A minibinder for a DUF1543 domain-containing protein

A phenylalanine in a loop marks one side of the site on this target, a DUF1543 domain-containing protein from Chlamydiota. An arginine-bearing loop and a strand rich in aspartates also face the binder, a helical chain of 71 residues. All structures here are computed, and each effect on binding comes from calculation rather than experiment.

The target sequence, possibly one domain of the protein: MDKKLFAVYLGGRAERCNIELHDVVFVIGESLKSTYEHLRKKWFGSLKNLHIDAYIHLQHVDGYEIHLSKDRMLQEDSAKKLYFINLGAYKGTDFMEYHQNVFYVSSSSAEAIKRAKSELCAGMDQVHKDDAILIKKASHSIDYDVDDIFELAQVDEYYISLKMCPDISNSIPVPKYIKLS

The starting binder: SDAERRRRLYEYYRRQIAQEAERYGNGDLERYYNRRLDRAYNSIDDDDELDRFMPRLGRKMRRQFRMMRPR

Structure prediction before any mutation:
Amino acid sequence: MDKKLFAVYLGGRAERCNIELHDVVFVIGESLKSTYEHLRKKWFGSLKNLHIDAYIHLQHVDGYEIHLSKDRMLQEDSAKKLYFINLGAYKGTDFMEYHQNVFYVSSSSAEAIKRAKSELCAGMDQVHKDDAILIKKASHSIDYDVDDIFELAQVDEYYISLKMCPDISNSIPVPKYIKLS
Amino acid sequence: SDAERRRRLYEYYRRQIAQEAERYGNGDLERYYNRRLDRAYNSIDDDDELDRFMPRLGRKMRRQFRMMRPR
């Protein structure tokens, strides 16, 4: 039947962690529930208390529709690529690092990174928007930049291709706590 | 060549992750950072951006292994 691409925000623990950790994983299935065993396999830590915090059925990004095929030849038009970007920031004296996750369609990783910094830092401290504003250094290095970027060209045995589909808004996250343990 | 330099950069950080994982006995964290390394290496097509990204990843990785070291 129709296969769906999911981006899944997982929460759980790993050995010797004092606080909960999170990761974003990508899975394919006919429904979210059909992906739970793959989610457990893709989680890097303990299965105890593993859960979903949110998910996205990724169908539309930036006026493009996402198509899945086991045939790599359908991926021929590579002028545009689907990117996932995680950006990190600090806000004032808060004892945490803030993160933002986005999906972009871009022609290159450089373009995607530049856009992420411009768009995602607009709602944070001025520190990230301007890059030039000096932040008082902590006792170890502070990273204000892209923490993770990767192209979603293939997930498992499926190749991802993009078909222009203007006037359809981006897929949106569904915040939902689901135990996987 | 540029391809060789890029591959040597990847292999260097792959070895660094393995060394920290052996030093601190943490296979979960090793798997986590290997996945992050592979994703970045395959996705960042600009060599200057990769040269900036990889040391940053390395510093975060070493810090986290130390913070999660055995008692």
């Amino acid at each position: 039947m129709d296969k769906k691409l999911f981006a899944v925000y997982l929460g759980g623990r790993a050995e010797r962690c004092n606080i909960e950790l999170h990761d974003v994983v990508f899975v394919i299935g006919e429904s979210l529930k059909s992906t739970y065993e793959h989610l457990r396999k893709k989680w890097f830590g303990s299965l105890k208390n593993l859960h979903i915090d949110a998910y996205i059925h990724l169908q539309h990004v930036d006026g493009y529709e996402i198509h899945l095929s086991k045939d790599r030849m359908l991926q021929e038009d590579s002028a545009k690529k689907l990117y996932f970007i995680n950006l990190g920031a600090y806000k004032g004296t808060d004892f945490m690092e803030y993160h933002q996750n986005v999906f972009y369609v871009s022609s290159s990783s450089a373009e995607a990174i530049k856009r992420a910094k411009s768009e995602l830092c607009a709602g944070m401290d001025q520190v990230h928007k301007d890059d030039a504003i000096l932040i008082k250094k902590a006792s170890h290095s502070i990273d204000y930049d892209v923490d993770d970027i990767f192209e979603l060209a293939q997930v498992d045995e499926y190749y991802i291709s993009l078909k222009m589909c203007p006037d359809i808004s981006n897929s949106i996250p569904v915040p939902k706590y689901i135990k996987l343990s | 060549s540029d391809a060789e330099r890029r591959r040597r950069l990847y292999e260097y950080y792959r070895r660094q992750i393995a060394q920290e994982a052996e030093r601190y006995g943490n296979g979960d964290l090793e798997r986590y950072y290997n996945r992050r390394l592979d994703r970045a290496y395959n996705s960042i097509d600009d060599d200057d951006e990769l040269d900036r990204f990889m040391p940053r990843l390395g510093r975060k990785m070493r810090r986290q292994f130390r913070m999660m070291r055995p008692r």

At the outset, the binder's first helix ends at the target's R16, its second runs from the target's F44 to F150, and its third faces the target's D145 to D148. This starting design is the current lead until another improves on it. Every change named below is in the binder.

The first design combines R56W and R63F, and I'd call it a loser for predicted binding. In the current lead, R56 of the third helix lies against the target's D145 and forms a salt bridge with it, while R63 has no steady partner. The variant cannot be placed reliably on the target. Losing a charge pair is a plausible cause, but the two changes cannot be separated.

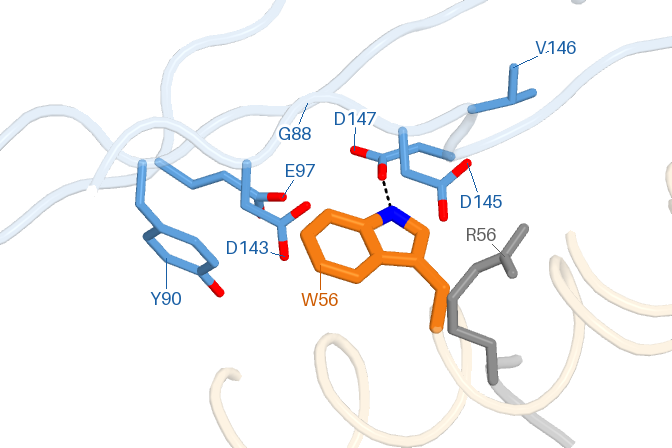
R56W near the target's E97, D143, D145 and D147, with the old side chain gray, the new one orange and target residues blue. Dashes in these pictures mark polar contacts in a single prediction; the text follows the consensus of the predictions, so the two can differ.

With R35W and R56D, predicted affinity falls below that of the current lead. R35, in the second helix, donates a hydrogen bond to the backbone of the target's K42, and tryptophan is unlikely to reproduce its reach. Aspartate at 56 would bring negative charge toward the target's D145. Either could explain why no dependable complex emerges.

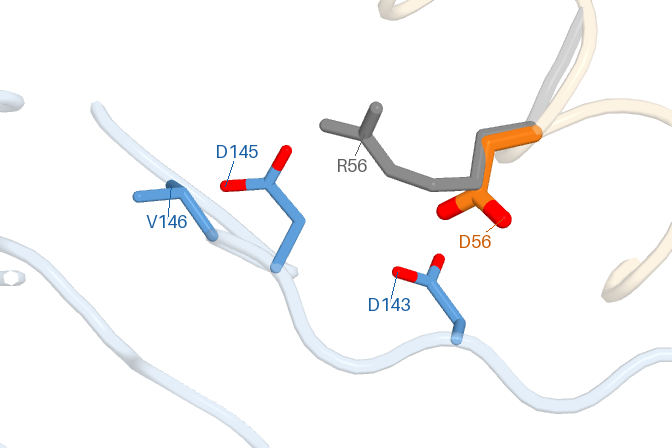
R56D, laid onto the earlier design's pose, with the target's D143, D145 and V146.

Relative to the current lead, R56T makes the modelled interaction weaker. Threonine is short and neutral, so it cannot replace the salt bridge to the target's D145, and the binder's position becomes uncertain. This change stands alone, which suggests that the arginine itself matters.

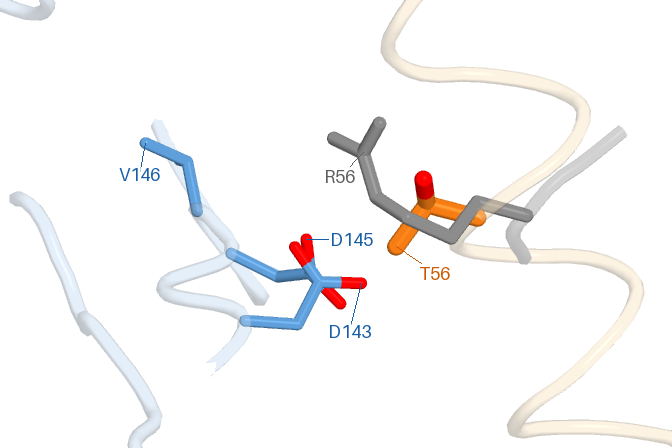
R56T beside the target's D143, D145 and V146.

Consider M68Q, which greatly helps predicted binding. In the binder's tail, methionine rests against the target's C17, whereas glutamine lies along the target's R16 and hydrogen-bonds to it. An amide oxygen is a good acceptor for arginine, which may explain the gain. Elsewhere, the binder's L29 now meets C17, R35 reaches the target's F44 and R39 pairs with the target's D23, while P70 leaves R16. This design becomes the current lead.

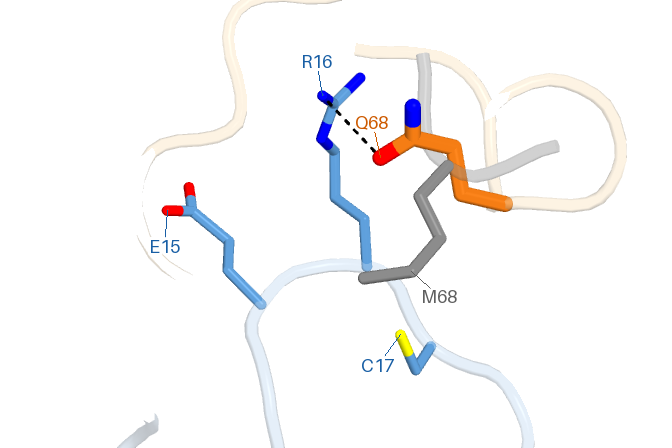
M68Q with the target's E15, R16 and C17.

In the calculation, E20A with E49L appears to compromise binding severely. E20, in the first helix, has no lasting contact, and E49, in the third, only grazes the target's I113. The variant finds no convincing placement, and such sparse contacts do not explain why.

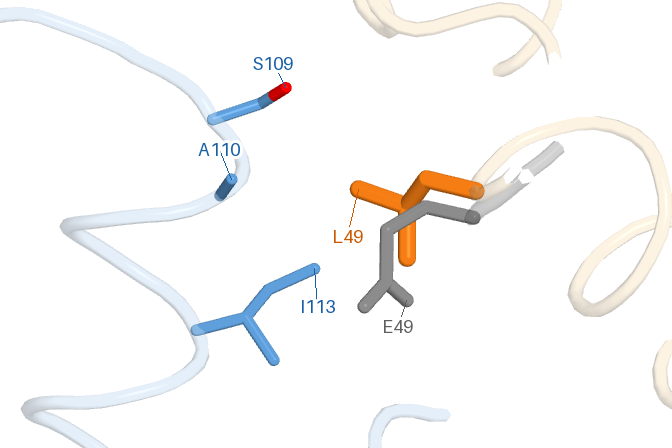
E49L near the target's S109, A110 and I113.

The design carrying R39I and Q64L behaves in the model as a much poorer binder. R39, in the second helix, bridges the target's D23 and D148 and leans on its F150, while Q64, in the third, just brushes the target's L21. The new complex is too uncertain to read. Isoleucine cannot make either salt bridge, though the leucine may share the blame.

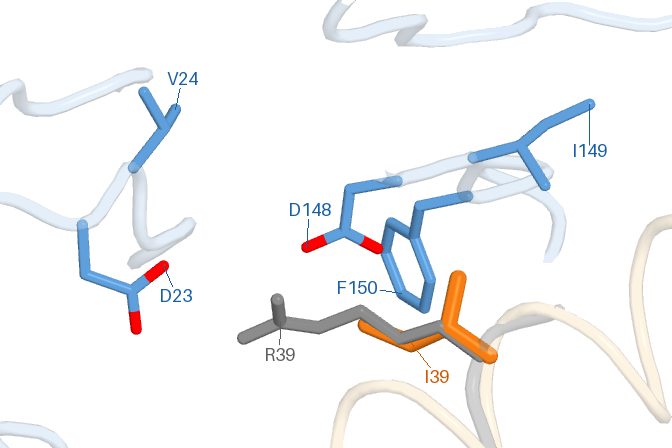
R39I, laid onto the earlier design's pose, with the target's D23, D148 and F150.

I'd call Q64W a heavy loser for predicted binding. A larger nonpolar side chain might seem a natural partner for the target's L21, which glutamine hardly reaches, yet the model no longer settles on a binding mode. The rigid indole may be hard to accommodate here.

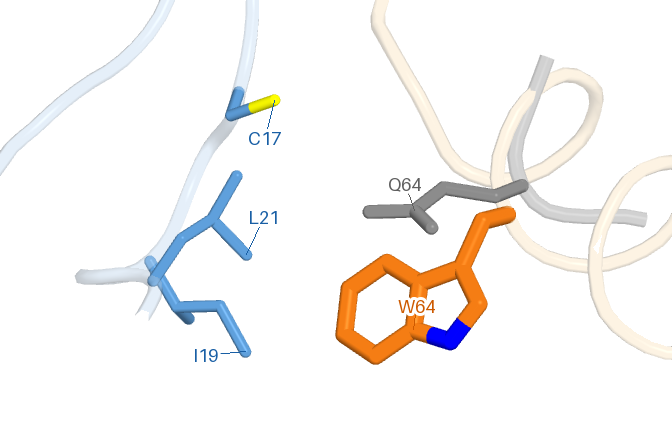
Q64W near the target's C17, I19 and L21.

For F53W with R71F, computed affinity is far below that of the current lead. F53, in the third helix, sits against the target's V146 and D147. The terminal R71 lies against the target's R16 despite their like charges. Removing that repulsion might be expected to help, but the variant has no trustworthy fit. Tryptophan may be too large at 53, or the arginine's contact may be useful.

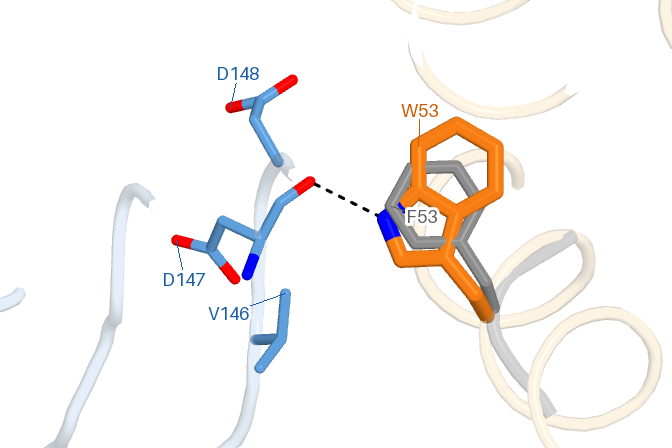
F53W with the target's V146, D147 and D148.

Compared with the current lead, Y32M makes the predicted interaction stronger. Both side chains extend from the second helix onto the target's F44, but methionine is slimmer and more flexible. The binder's R35 trades its contact with F44 for a salt bridge to the target's D23, and R39 gains a hydrogen bond to the backbone of the target's V24, while R36 loses one to the backbone of the target's D147. Methionine perhaps lets the helix settle more favorably while still covering the ring. The current lead now carries M68Q and Y32M.

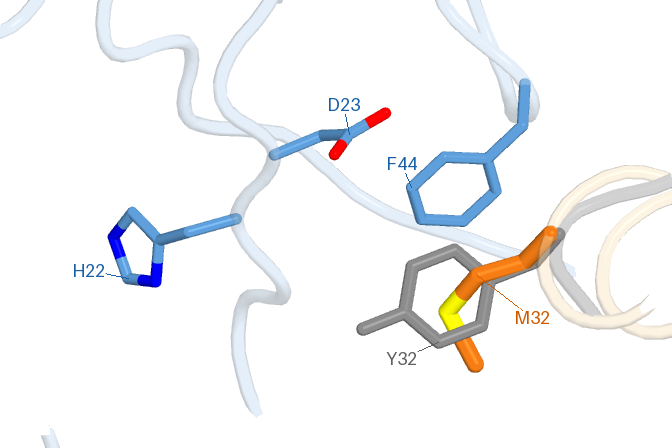
Y32M with the target's H22, D23 and F44.

Take R56Y, which badly hurts modelled binding. In the current lead, the arginine both pairs with the target's D145 and hydrogen-bonds to the backbone of its V146. With tyrosine, the docking is unresolved. Size and a hydroxyl group seem no substitute for positive charge on this acidic strand.

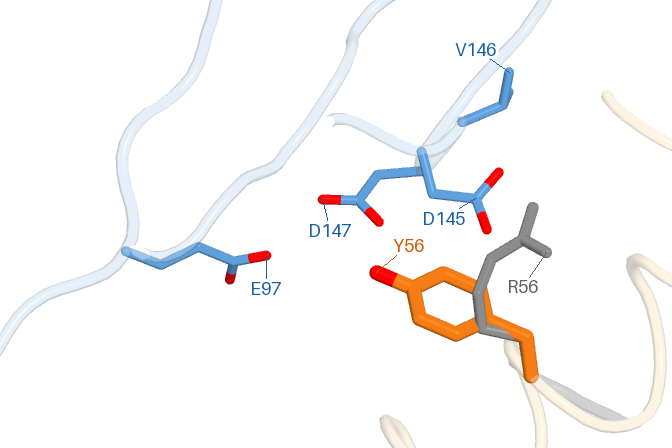
R56Y, laid onto the earlier design's pose, with the target's E97, D145, V146 and D147.

According to the model, Q64P appears to impair binding sharply. The faint contact between glutamine and the target's L21 is little to lose, yet no reliable complex forms. Proline lacks the backbone hydrogen that a helix needs, so it probably distorts the third helix and may misdirect the tail beyond it.

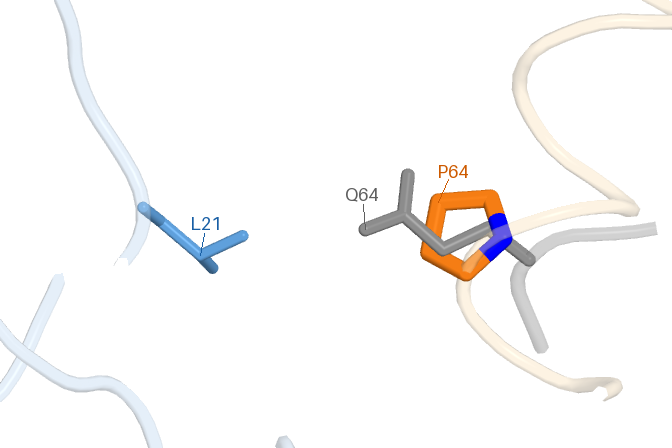
Q64P beside the target's L21.

Variant Y24I is predicted to be a much weaker binder. Y24, at the end of the first helix, hydrogen-bonds to the target's R16 through its backbone, which isoleucine could in principle do too. The variant's placement is nevertheless doubtful. The tyrosine side chain may help shape this turn, but the contacts alone give no answer.

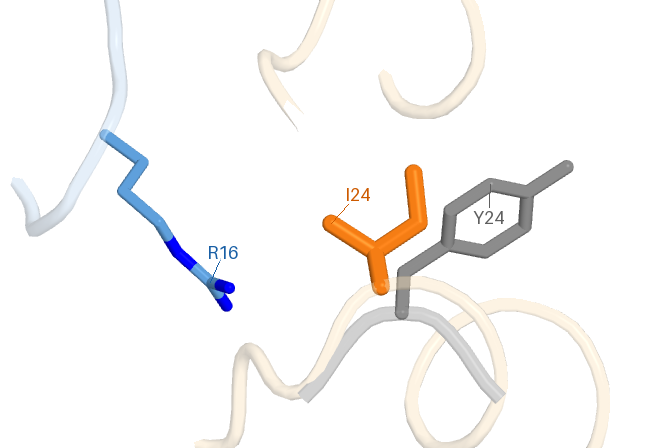
Y24I beside the target's R16.

I'd count R39V a large loss for expected binding. The arginine pairs with the target's D23 and D148, donates a hydrogen bond to the V24 backbone and lies on F150. Valine offers neither the reach nor the charge, and no credible arrangement is found. This single change supports the inference that lost arginine contacts also hurt the earlier design containing R39I.

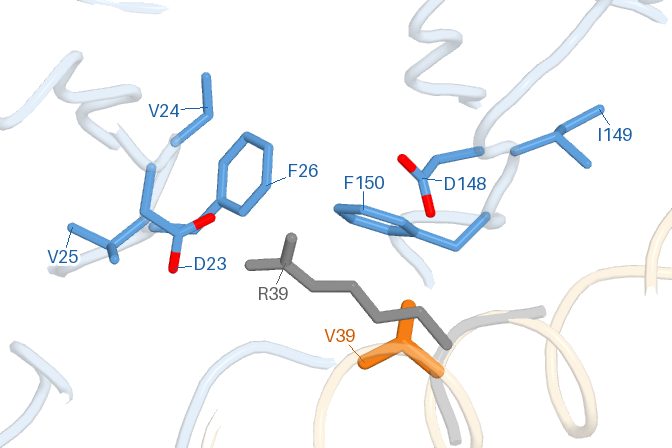
R39V with the target's D23, V24, D148 and F150.

With Y24E, predicted affinity is lower than in the current lead. The backbone hydrogen bond to the target's R16 survives, but glutamate adds no salt bridge to it. Farther away, the binder's R35 loses the target's D23, and R39 loses the target's V24 and D148, while R36 picks up D148 and the D147 backbone. Together with Y24I, this suggests that tyrosine helps position the binder indirectly.

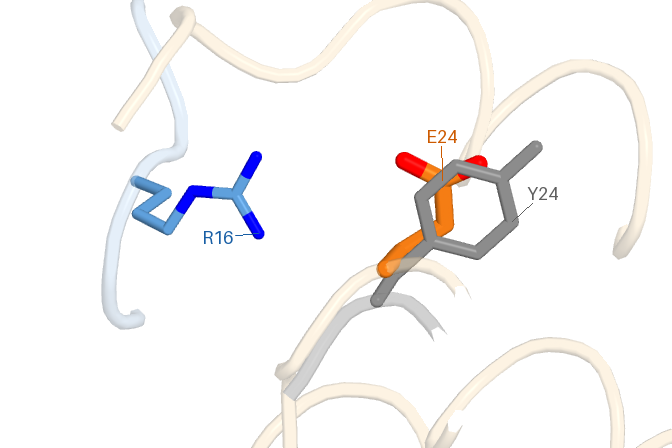
Y24E beside the target's R16.

Against the current lead, D45F with R56F makes the computed interaction far weaker. D45, in the loop between the second and third helices, forms a salt bridge with the target's K81 and hydrogen-bonds to its S109. Phenylalanine side chains can supply neither these polar interactions nor those of R56, and the binder has no well-defined seat. The cost of D45F alone remains unknown.

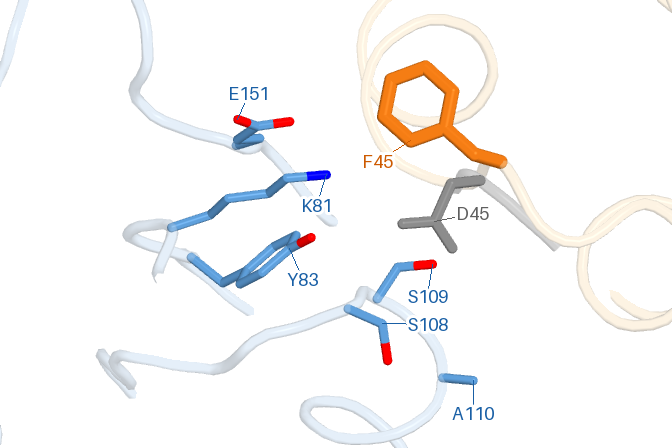
D45F, laid onto the earlier design's pose, with the target's K81, S108, S109 and E151.

Now consider E30Q with Q64M, a pair that helps predicted binding. Position 30, in the second helix, has no steady contact before or after, and methionine at 64 only skims the target's L21, as glutamine does. Elsewhere, the binder's E49 settles against the target's I113, and R56 trades its salt bridge with the target's D145 for one with E97. Shedding a negative charge may suit this acidic site, and methionine is flexible and comfortable in a helix, but the local contacts explain little and neither change can be credited alone. Both are kept.

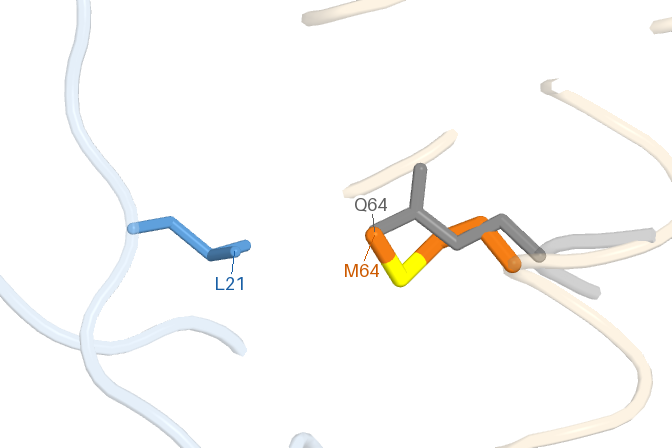
Q64M beside the target's L21.

The best design overall carries E30Q, Y32M, Q64M and M68Q. Its modelled interface is confident, and its predicted binding is far better than that of the start.

Its sequence: SDAERRRRLYEYYRRQIAQEAERYGNGDLQRMYNRRLDRAYNSIDDDDELDRFMPRLGRKMRRMFRMQRPR

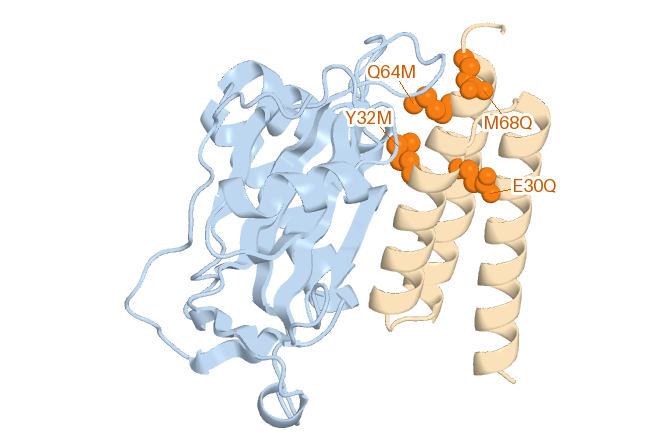
The whole final complex, with the target pale blue, the binder pale orange and the side chains that differ from the start as orange spheres.

The predictions favor long, positively charged side chains facing this target's acidic surface. In the best design, the binder's R56 pairs with the target's E97, D143 and D147, and R39 pairs with D148 while reaching V24, F26 and F150. Every design that replaces either arginine fares worse. The binder's R35 and K60 add salt bridges to the same surface, although their separate contributions are untested.

At the target's F44, the predictions prefer flexible methionine to tyrosine at binder position 32. At the target's R16, they prefer polar glutamine to methionine at 68, with tyrosine retained at 24. They also support keeping the binder's D45, E49 and F53, more tentatively because each is changed only in a pair.

The models argue against short, aromatic or acidic replacements at 56, branched nonpolar residues at 39, and tryptophan or proline at 64, where methionine is tolerated. Overall, they favor a binder that preserves its charge pairs, offers a hydrogen-bond partner to the target's arginine loop and covers the target's F44 without excess bulk.